Client: What is the target, and where does the binder sit on it?

Consultant: It is the DNA-binding domain-containing protein of the methylated-DNA-[protein]-cysteine S-methyltransferase family, from Actinomycetes. The binder, a nanobody, sits on a site made of helices and neighboring loops. All structures and binding effects here are computed, not measured, and may be mistaken.

Client: Here are the sequences, numbered straight along each chain rather than by an antibody scheme.

Target: MELPDHADAVLSVVESIPPGRVMSYGAIADVVRAQGGVASARSVGTVMARYGGMVCWYRVVNSVGRTPLGHELRARALLAAEGVPFRGDRVDMRAAAWYPED

Starting nanobody: QVQLVESGGGLVQAGGSLRLSCAASGSIYRISIMGWYRQAPGKQRELVAAITNSGVAAYADSVKGRFTLSRDNAKNTVYLQMNSLKPEDTAVYYCNVDSGGEYWGQGTQVTVSS

Predicted structure:
């Protein structure tokens, strides 16, 4: 299946997130923009809602570590299985947030 | 546009075993996560187990050590091996698959008698 260029760019960043690490929607948008694309946290969220089932979507959280709405139990279980630490019901972003190196 | 076919449920005595399977077919586009939820009468649907396309599996605490989830990516099929079954495992078990969107099976009954 051929994806729109924007969706392909977003999903490619998500696929690069290592096991045990997470990225926020805004951080993904930052990476896409740094690669010359157009993205916002909102547009990343739209891509994830429509196409996220193609990737490890559970590694994408908001800026304060909240897992995707409607999928919290499964996301938490998979992140915990990968060794991601939580503070309450939120991912510990200081420990788990990841950014691609230059 | 993805169809899920569940099988392997039934009646079994406590301490017994069952193997559930769920095959995905139709307009399949890359499947990232497959798994199972269950729902007992009067209770909320709860996660049982989920497995990624690379083989990372997560389990509910109540089934760890007794249930094993595996997947065959070539057949787009997930298997739940359920050992040491307890009456508390009695529920309708639903296959759950991520492939572009999220898909659910129709459910298969598992009944564990004491």
């Amino acid at each position: 299946m051929e994806l729109p260029d924007h969706a392909d760019a977003v999903l490619s960043v998500v696929e690069s997130i290592p096991p045990g690490r997470v990225m926020s929607y805004g951080a993904i948008a930052d990476v896409v923009r740094a690669q010359g694309g157009v993205a916002s946290a909102r547009s990343v969220g739209t891509v994830m809602a429509r196409y996220g089932g193609m990737v490890c979507w559970y590694r994408v959280v908001n800026s304060v570590g909240r897992t995707p709405l409607g999928h919290e139990l499964r996301a938490r279980a998979l992140l915990a299985a990968e060794g991601v630490p939580f503070r309450g019901d939120r991912v510990d972003m200081r420990a788990a947030a990841w950014y691609p190196e230059d | 546009q993805v169809q899920l076919v569940e099988s392997g449920g039934g009646l079994v005595q406590a301490g017994g075993s069952l193997r559930l399977s769920c095959a995905a077919s139709g307009s399949i586009y890359r499947i990232s996560i497959m798994g199972w939820y269950r729902q007992a009468p009067g209770k909320q649907r709860e996660l049982v187990a989920a497995i990624t396309n690379s083989g990372v599996a997560a389990y509910a605490d109540s089934v760890k050590g007794r249930f094993t989830l595996s997947r065959d990516n070539a057949k787009n099929t997930v298997y739940l091996q359920m050992n040491s079954l307890k009456p508390e495992d009695t529920a309708v078990y639903y296959c759950n698959v991520d492939s572009g969107g999220e898909y659910w099976g129709q459910g298969t009954q598992v009944t564990v008698s004491s």

What does the starting interface look like?

Consultant: The binder's CDR1 lies along target residues Gly53 to Tyr58 and reaches Glu15. Its CDR2 meets Tyr58 and the target helix carrying Arg74, Ala77 and Leu78, while CDR3 makes polar contacts with Trp57 and Arg74.

Client: After Y29N+I31L+N96L, does the binder hold the target more or less avidly?

Consultant: Less avidly, the prediction says, so the starting design stays. In CDR1, Tyr29 rests on the target's Met1 and Met54 and Ile31 grazes its Gly53; in CDR3, Asn96 hydrogen-bonds to its Arg74. The variant has no reliable pose. Losing an aromatic contact and a polar partner could both hurt, but the blame cannot be divided.

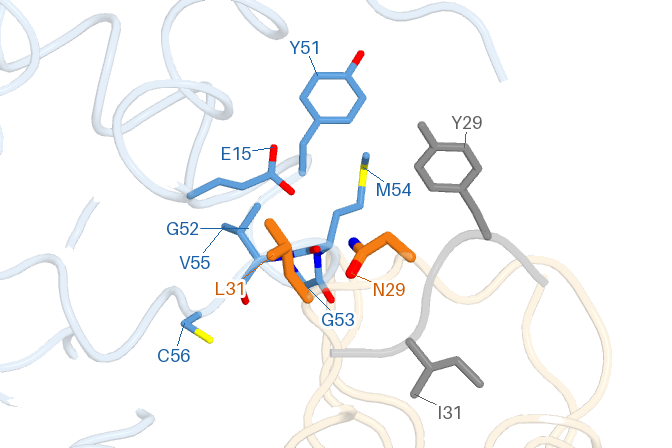
Y29N and I31L are overlaid on the earlier pose near target Gly53, Met54 and Val55, with old side chains gray, new ones orange and target residues blue. Dashes in these pictures mark polar contacts in a single prediction; the description keeps to bonds found in a majority of the models.

Client: What does G100M do to binding?

Consultant: It is predicted to strengthen binding, and is carried forward. Gly100 in CDR3 only skims target residues Arg50 to Met54, whereas methionine settles against Met1, Tyr51 and Met54. The binder's Ser99 also gains a backbone hydrogen bond with Met54. Filling this hydrophobic patch apparently outweighs the contacts lost with the target's Arg74, Ala77 and Leu78.

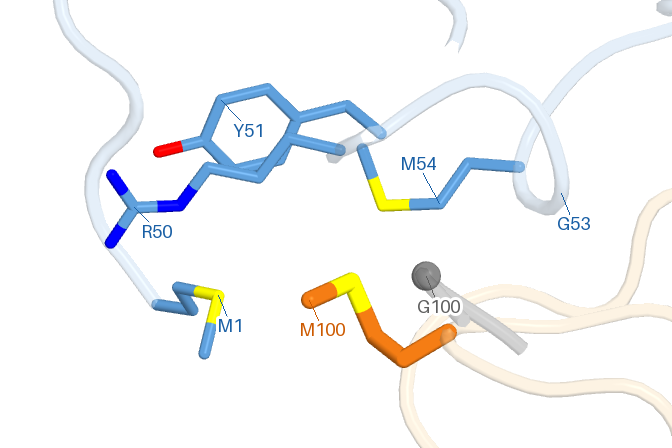
G100M is shown with target Met1, Tyr51 and Met54.

Client: Can S32I+A57S+M100G out-bind the best design so far?

Consultant: No, it roughly ties in the model and is not kept. In CDR1, Ile32 trades serine's hydrogen bonds to the target's Gly53 and Val55 backbone for added packing on Cys56. In CDR2, Ser57 brushes target Ala81, where alanine has no steady contact. Gly100 gives up methionine's packing but forms a backbone hydrogen bond with Gly53. Gains and losses may cancel.

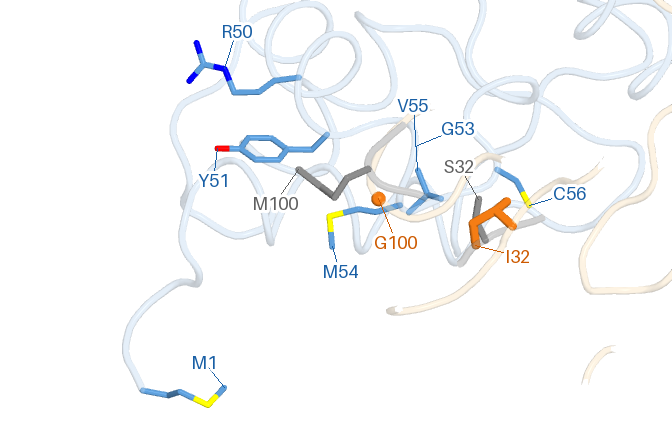
S32I and M100G appear with target Tyr51, Gly53, Met54, Val55 and Cys56.

Client: Is Y29F+S32I+V56L a gain-of-affinity combination?

Consultant: Yes, predicted affinity improves, and all three mutations join Met100. Phe29 still lies on the target's Met1 and Met54, without tyrosine's hydrogen bond to the Met1 backbone. Ile32 again swaps hydrogen bonds for packing along Met54, Val55 and Cys56. In CDR2, Val56 touches target Pro19, while Leu56 lies against Ala81 and Glu82. Broader nonpolar contact plausibly helps, though no single mutation can take the credit.

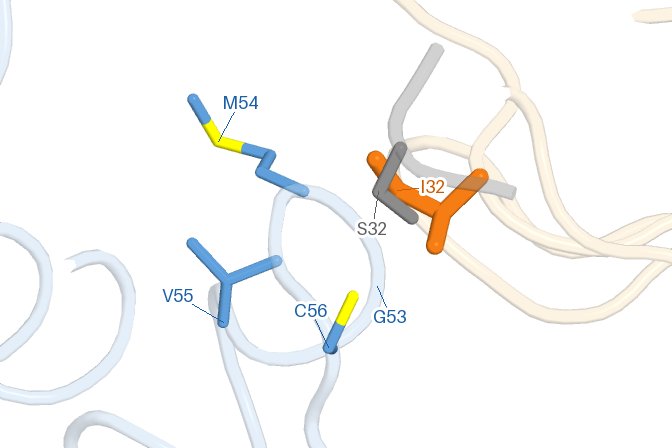
S32I is shown beside target Gly53, Met54, Val55 and Cys56.

Client: Does L56R make this binder stickier?

Consultant: No, it is predicted to be far less sticky, and Leu56 stays. Leucine's fit against the target's Ala81 and Glu82 gives way to no dependable pose. Arginine might seem a natural partner for Glu82, but this spot probably favors compact nonpolar contact over a long, charged chain.

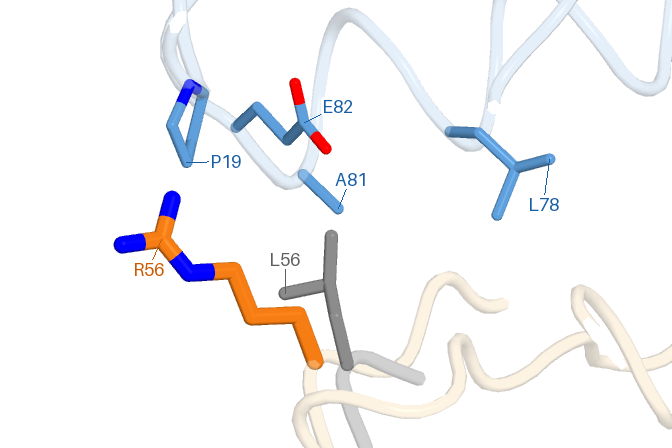
L56R appears with target Leu78, Ala81 and Glu82.

Client: With I33Y, is binding more or less avid?

Consultant: Much less avid in the model, so it is dropped. Ile33 in CDR1 nestles among the target's Trp57, Tyr58 and Leu78, and with tyrosine no convincing complex emerges. The ring may be too large for that space, or its hydroxyl unwelcome there.

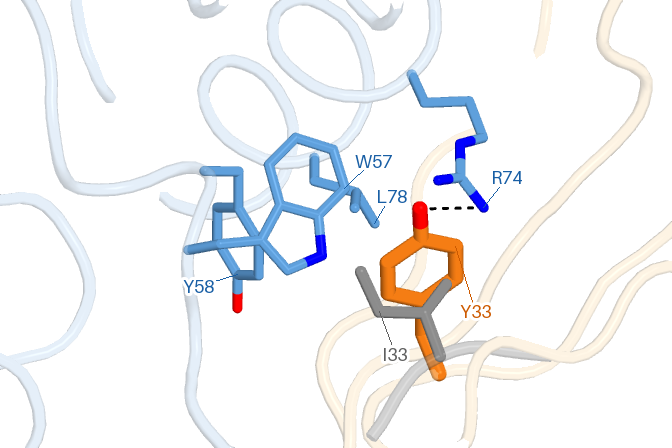
I33Y is drawn with target Trp57, Tyr58 and Leu78.

Client: What does N96K do to binding?

Consultant: It sharply weakens predicted binding, so Asn96 remains. Asparagine hydrogen-bonds to the target's Arg74, while the lysine variant finds no reliable placement. Lysine cannot accept that bond and would bring a positive charge next to another, a likely reason for the loss.

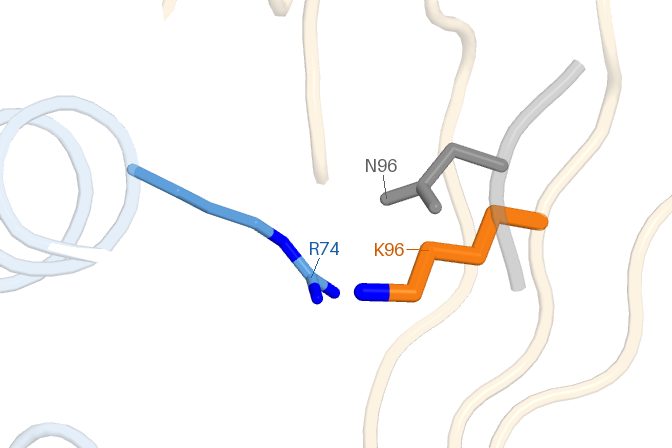
N96K is shown with target Arg74.

Client: Can R30F out-bind the best design so far?

Consultant: No, it is predicted to fall far short. Arg30 in CDR1 forms a salt bridge with the target's Glu15 and a hydrogen bond to the Met54 backbone. Phenylalanine can make neither, which probably explains why its pose is unresolved. Arginine stays.

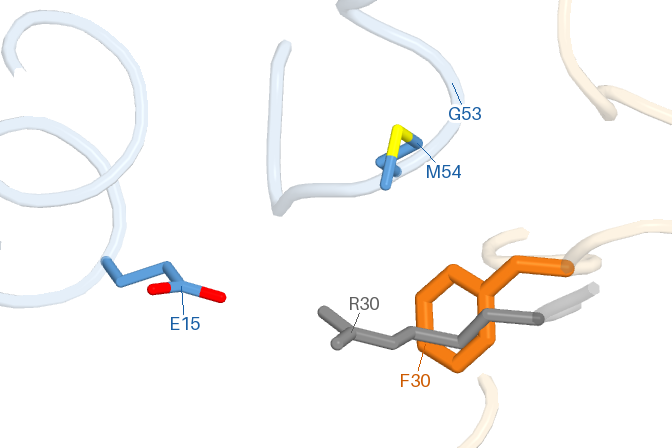
R30F appears with target Glu15, Gly53 and Met54.

Client: Is A58M a gain-of-affinity mutation?

Consultant: No, it greatly reduces computed affinity and is discarded. The binder's Ala58, in CDR2, sits against Ala77 and Leu78 on the target helix. The methionine variant has no trustworthy pose, which suggests the surfaces come too close here for a long side chain.

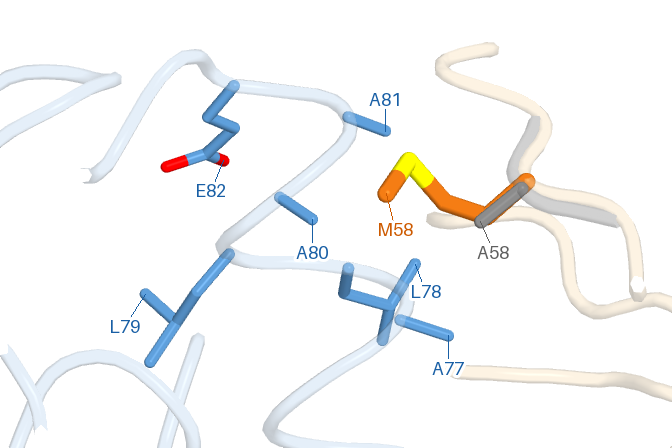
A58M is overlaid on the earlier pose beside target Ala77, Leu78 and Ala81.

Client: Does I33F make the binder stickier?

Consultant: No, far less sticky by prediction, so Ile33 stays. Its packing against the target's Trp57, Tyr58 and Leu78 again gives way to an uncertain pose. Phenylalanine lacks tyrosine's hydroxyl, so the ring's bulk looks like the shared problem.

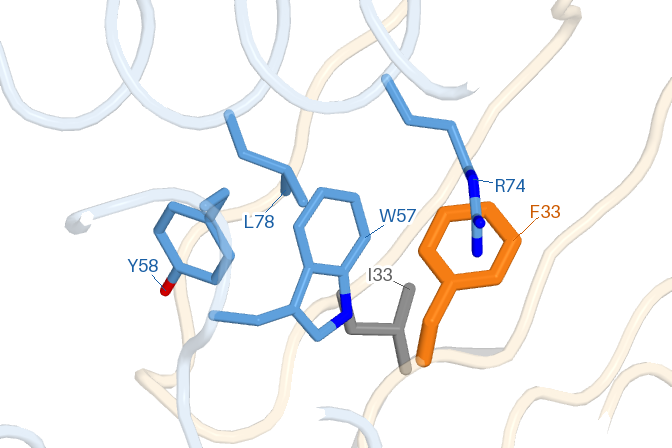
I33F is overlaid on the earlier pose among target Trp57, Tyr58 and Leu78.

Client: After L56S, does it bind more or less avidly?

Consultant: Less avidly, the model suggests, and leucine is retained. Serine loses the contacts with target Ala81 and Glu82 and only grazes Leu78. The binder's framework Tyr37 also stops packing against target Arg74. Together with the arginine result, this points to a need for moderate hydrophobic bulk.

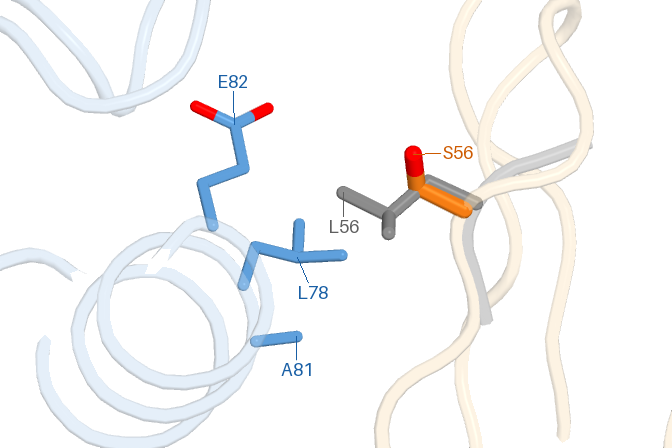
L56S is shown with target Leu78, Ala81 and Glu82.

Client: What does A50P do to binding?

Consultant: It strengthens predicted binding, giving a new best design so far. Ala50 in CDR2 hardly reaches the target's Leu78, whereas proline's ring rests against it. The binder's Thr52 gains contact with Leu78 too, while its Ala58 loses it. Proline probably fills a small gap and may also stiffen the backbone.

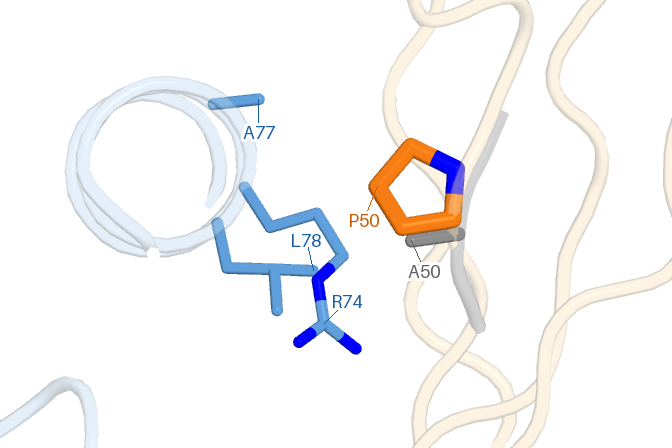
A50P appears with target Arg74, Ala77 and Leu78.

Client: Can N96Y out-bind the best design so far?

Consultant: No, it falls well short in the prediction and is set aside. Asparagine's hydrogen bond to target Arg74 is replaced by no credible binding arrangement. Tyrosine can form hydrogen bonds, but its hydroxyl sits at the end of a large ring, probably too far out to substitute.

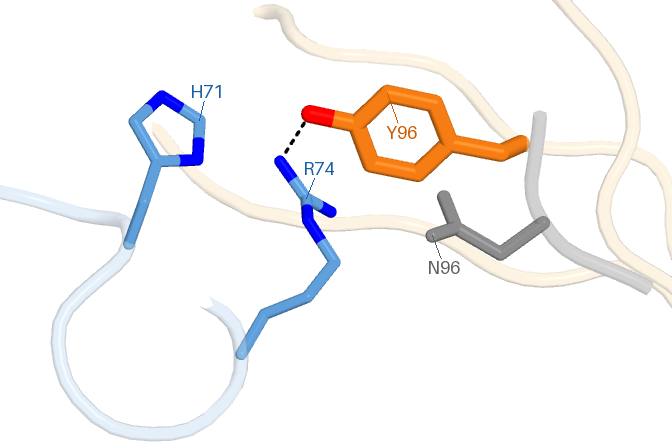
N96Y is drawn with target His71 and Arg74.

Client: Is N96V a gain-of-affinity mutation?

Consultant: No, it reduces predicted affinity, though less severely than lysine or tyrosine, and Asn96 stays. Valine is close to asparagine in size but makes only glancing contact with target Arg74. That suggests the hydrogen bond itself matters, beyond simply fitting the space.

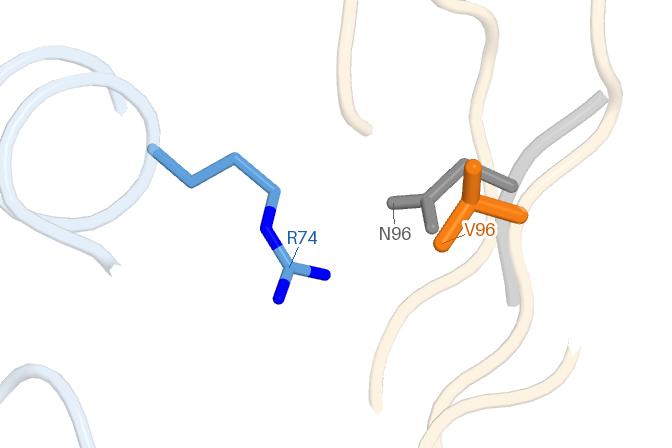
N96V is shown beside target Arg74.

Client: Does I33V make the binder stickier?

Consultant: Yes, stickier in the model, and Val33 is carried forward. It meets the same target residues as isoleucine, Trp57, Tyr58 and Leu78, so the contacts alone do not explain the gain. Since both aromatic replacements do badly, one reading is that this pocket is tight and one carbon fewer eases the fit.

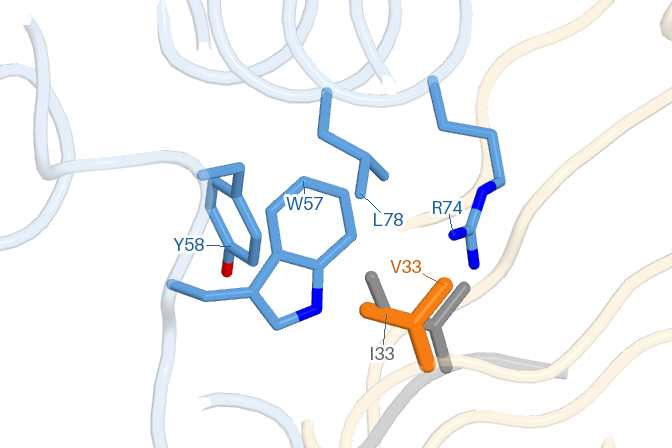
I33V appears among target Trp57, Tyr58 and Leu78.

Client: After F29V+L56S+D98H, is binding more or less avid?

Consultant: Far less avid, by prediction, so none is kept. Beforehand, the binder's Phe29 touches target Met54 and its Leu56 touches Ala81 and Glu82. Its Asp98, in CDR3, packs against and hydrogen-bonds to Trp57 and forms a salt bridge with Arg74. The variant has no settled pose. L56S already hurts alone, and losing aspartate's charge may add to that, but the shares are unknown.

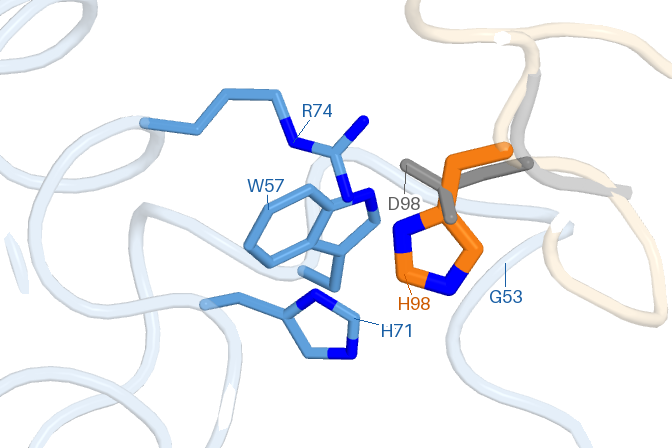
D98H is shown with target Trp57, His71 and Arg74.

Client: What does T52V do to binding?

Consultant: Nothing notable; predicted binding holds steady, and Thr52 stays. Both side chains at this CDR2 position lie against the target's Tyr58 and Leu78. They have nearly the same shape, so threonine's hydroxyl seems to matter little.

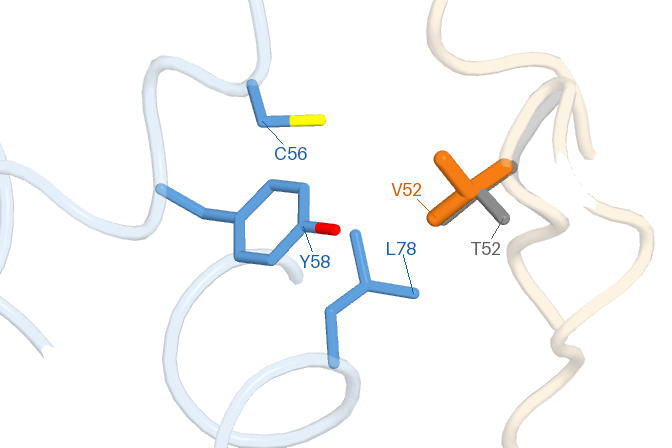
T52V appears with target Cys56, Tyr58 and Leu78.

Client: Can I32W out-bind the best design so far?

Consultant: No, the prediction is about a tie, so Ile32 remains. Tryptophan keeps the contacts with target Met54, Val55 and Cys56 and adds packing and a hydrogen bond with Tyr58. However, the binder's Phe29 leaves Met54, and its Asp98 packs on Gly53 instead of Trp57. There seems to be room for bulk, with the gains offset nearby.

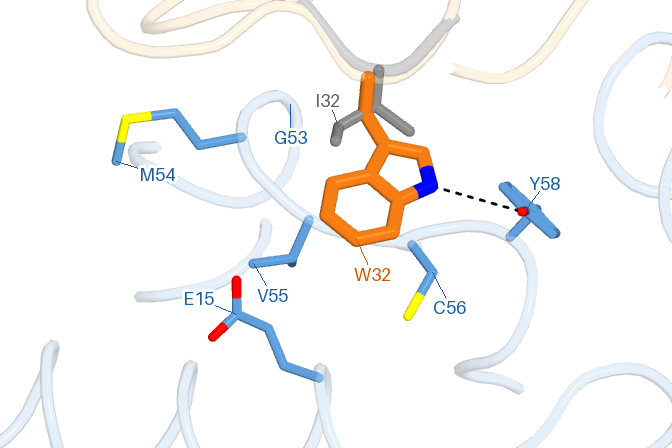
I32W is drawn with target Met54, Val55, Cys56 and Tyr58.

Client: Is D98G a gain-of-affinity mutation?

Consultant: No, predicted affinity drops steeply, and Asp98 stays. Glycine merely brushes the target's Gly53, losing the hydrogen bond and packing with Trp57 and the salt bridge with Arg74. Aspartate appears to anchor CDR3 by engaging both residues at once, and glycine may also loosen the loop.

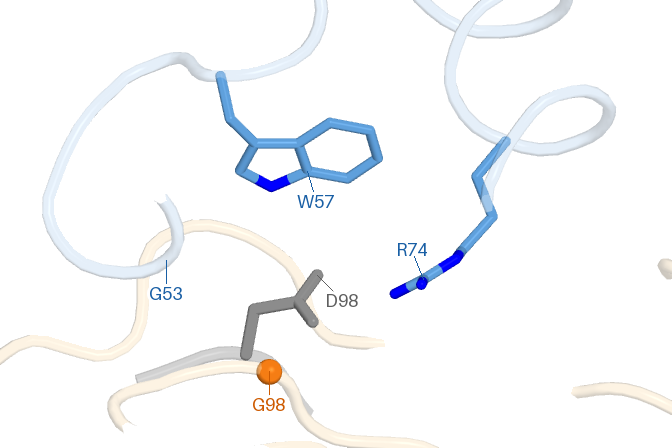
D98G is shown with target Gly53, Trp57 and Arg74.

Client: Which design comes out best overall?

Consultant: The one carrying Y29F+S32I+I33V+A50P+V56L+G100M. It is predicted to bind far better than the starting nanobody, with a confidently modelled interface.

Its sequence is: QVQLVESGGGLVQAGGSLRLSCAASGSIFRIIVMGWYRQAPGKQRELVAPITNSGLAAYADSVKGRFTLSRDNAKNTVYLQMNSLKPEDTAVYYCNVDSMGEYWGQGTQVTVSS

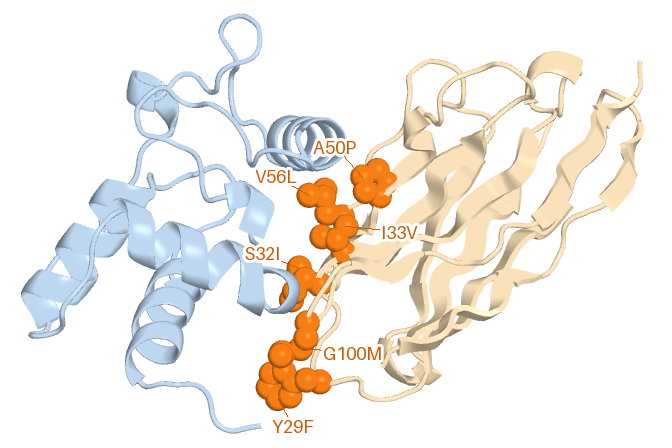
The whole final complex shows the target in pale blue and the binder in pale orange, with side chains that differ from the start as orange spheres.

Client: So what does this target want from a binder?

Consultant: The predictions favor polar anchors combined with closely fitted hydrophobic contacts. The target's Arg74 takes hydrogen bonds from the binder's Asn96 and Tyr37 and salt bridges from its Asp98 and Glu102, although Tyr37 and Glu102 are never varied. Asp98 also engages target Trp57, and the binder's Arg30 pairs with Glu15.

Around the target's Met54, they favor nonpolar side chains: methionine at binder position 100 and, as part of a combined change, Phe29 and Ile32, with tryptophan also tolerated at 32. Toward the target's Tyr58 and the helix bearing Leu78, they favor compact ones: valine at binder position 33, proline at 50, threonine or valine at 52 and alanine at 58. The binder's Leu56 covers target Ala81 and Glu82.

On the binder, the predictions argue against aromatic rings at 33, a long side chain at 58, arginine or serine at 56, and giving up the polar contacts of Arg30, Asn96 or Asp98.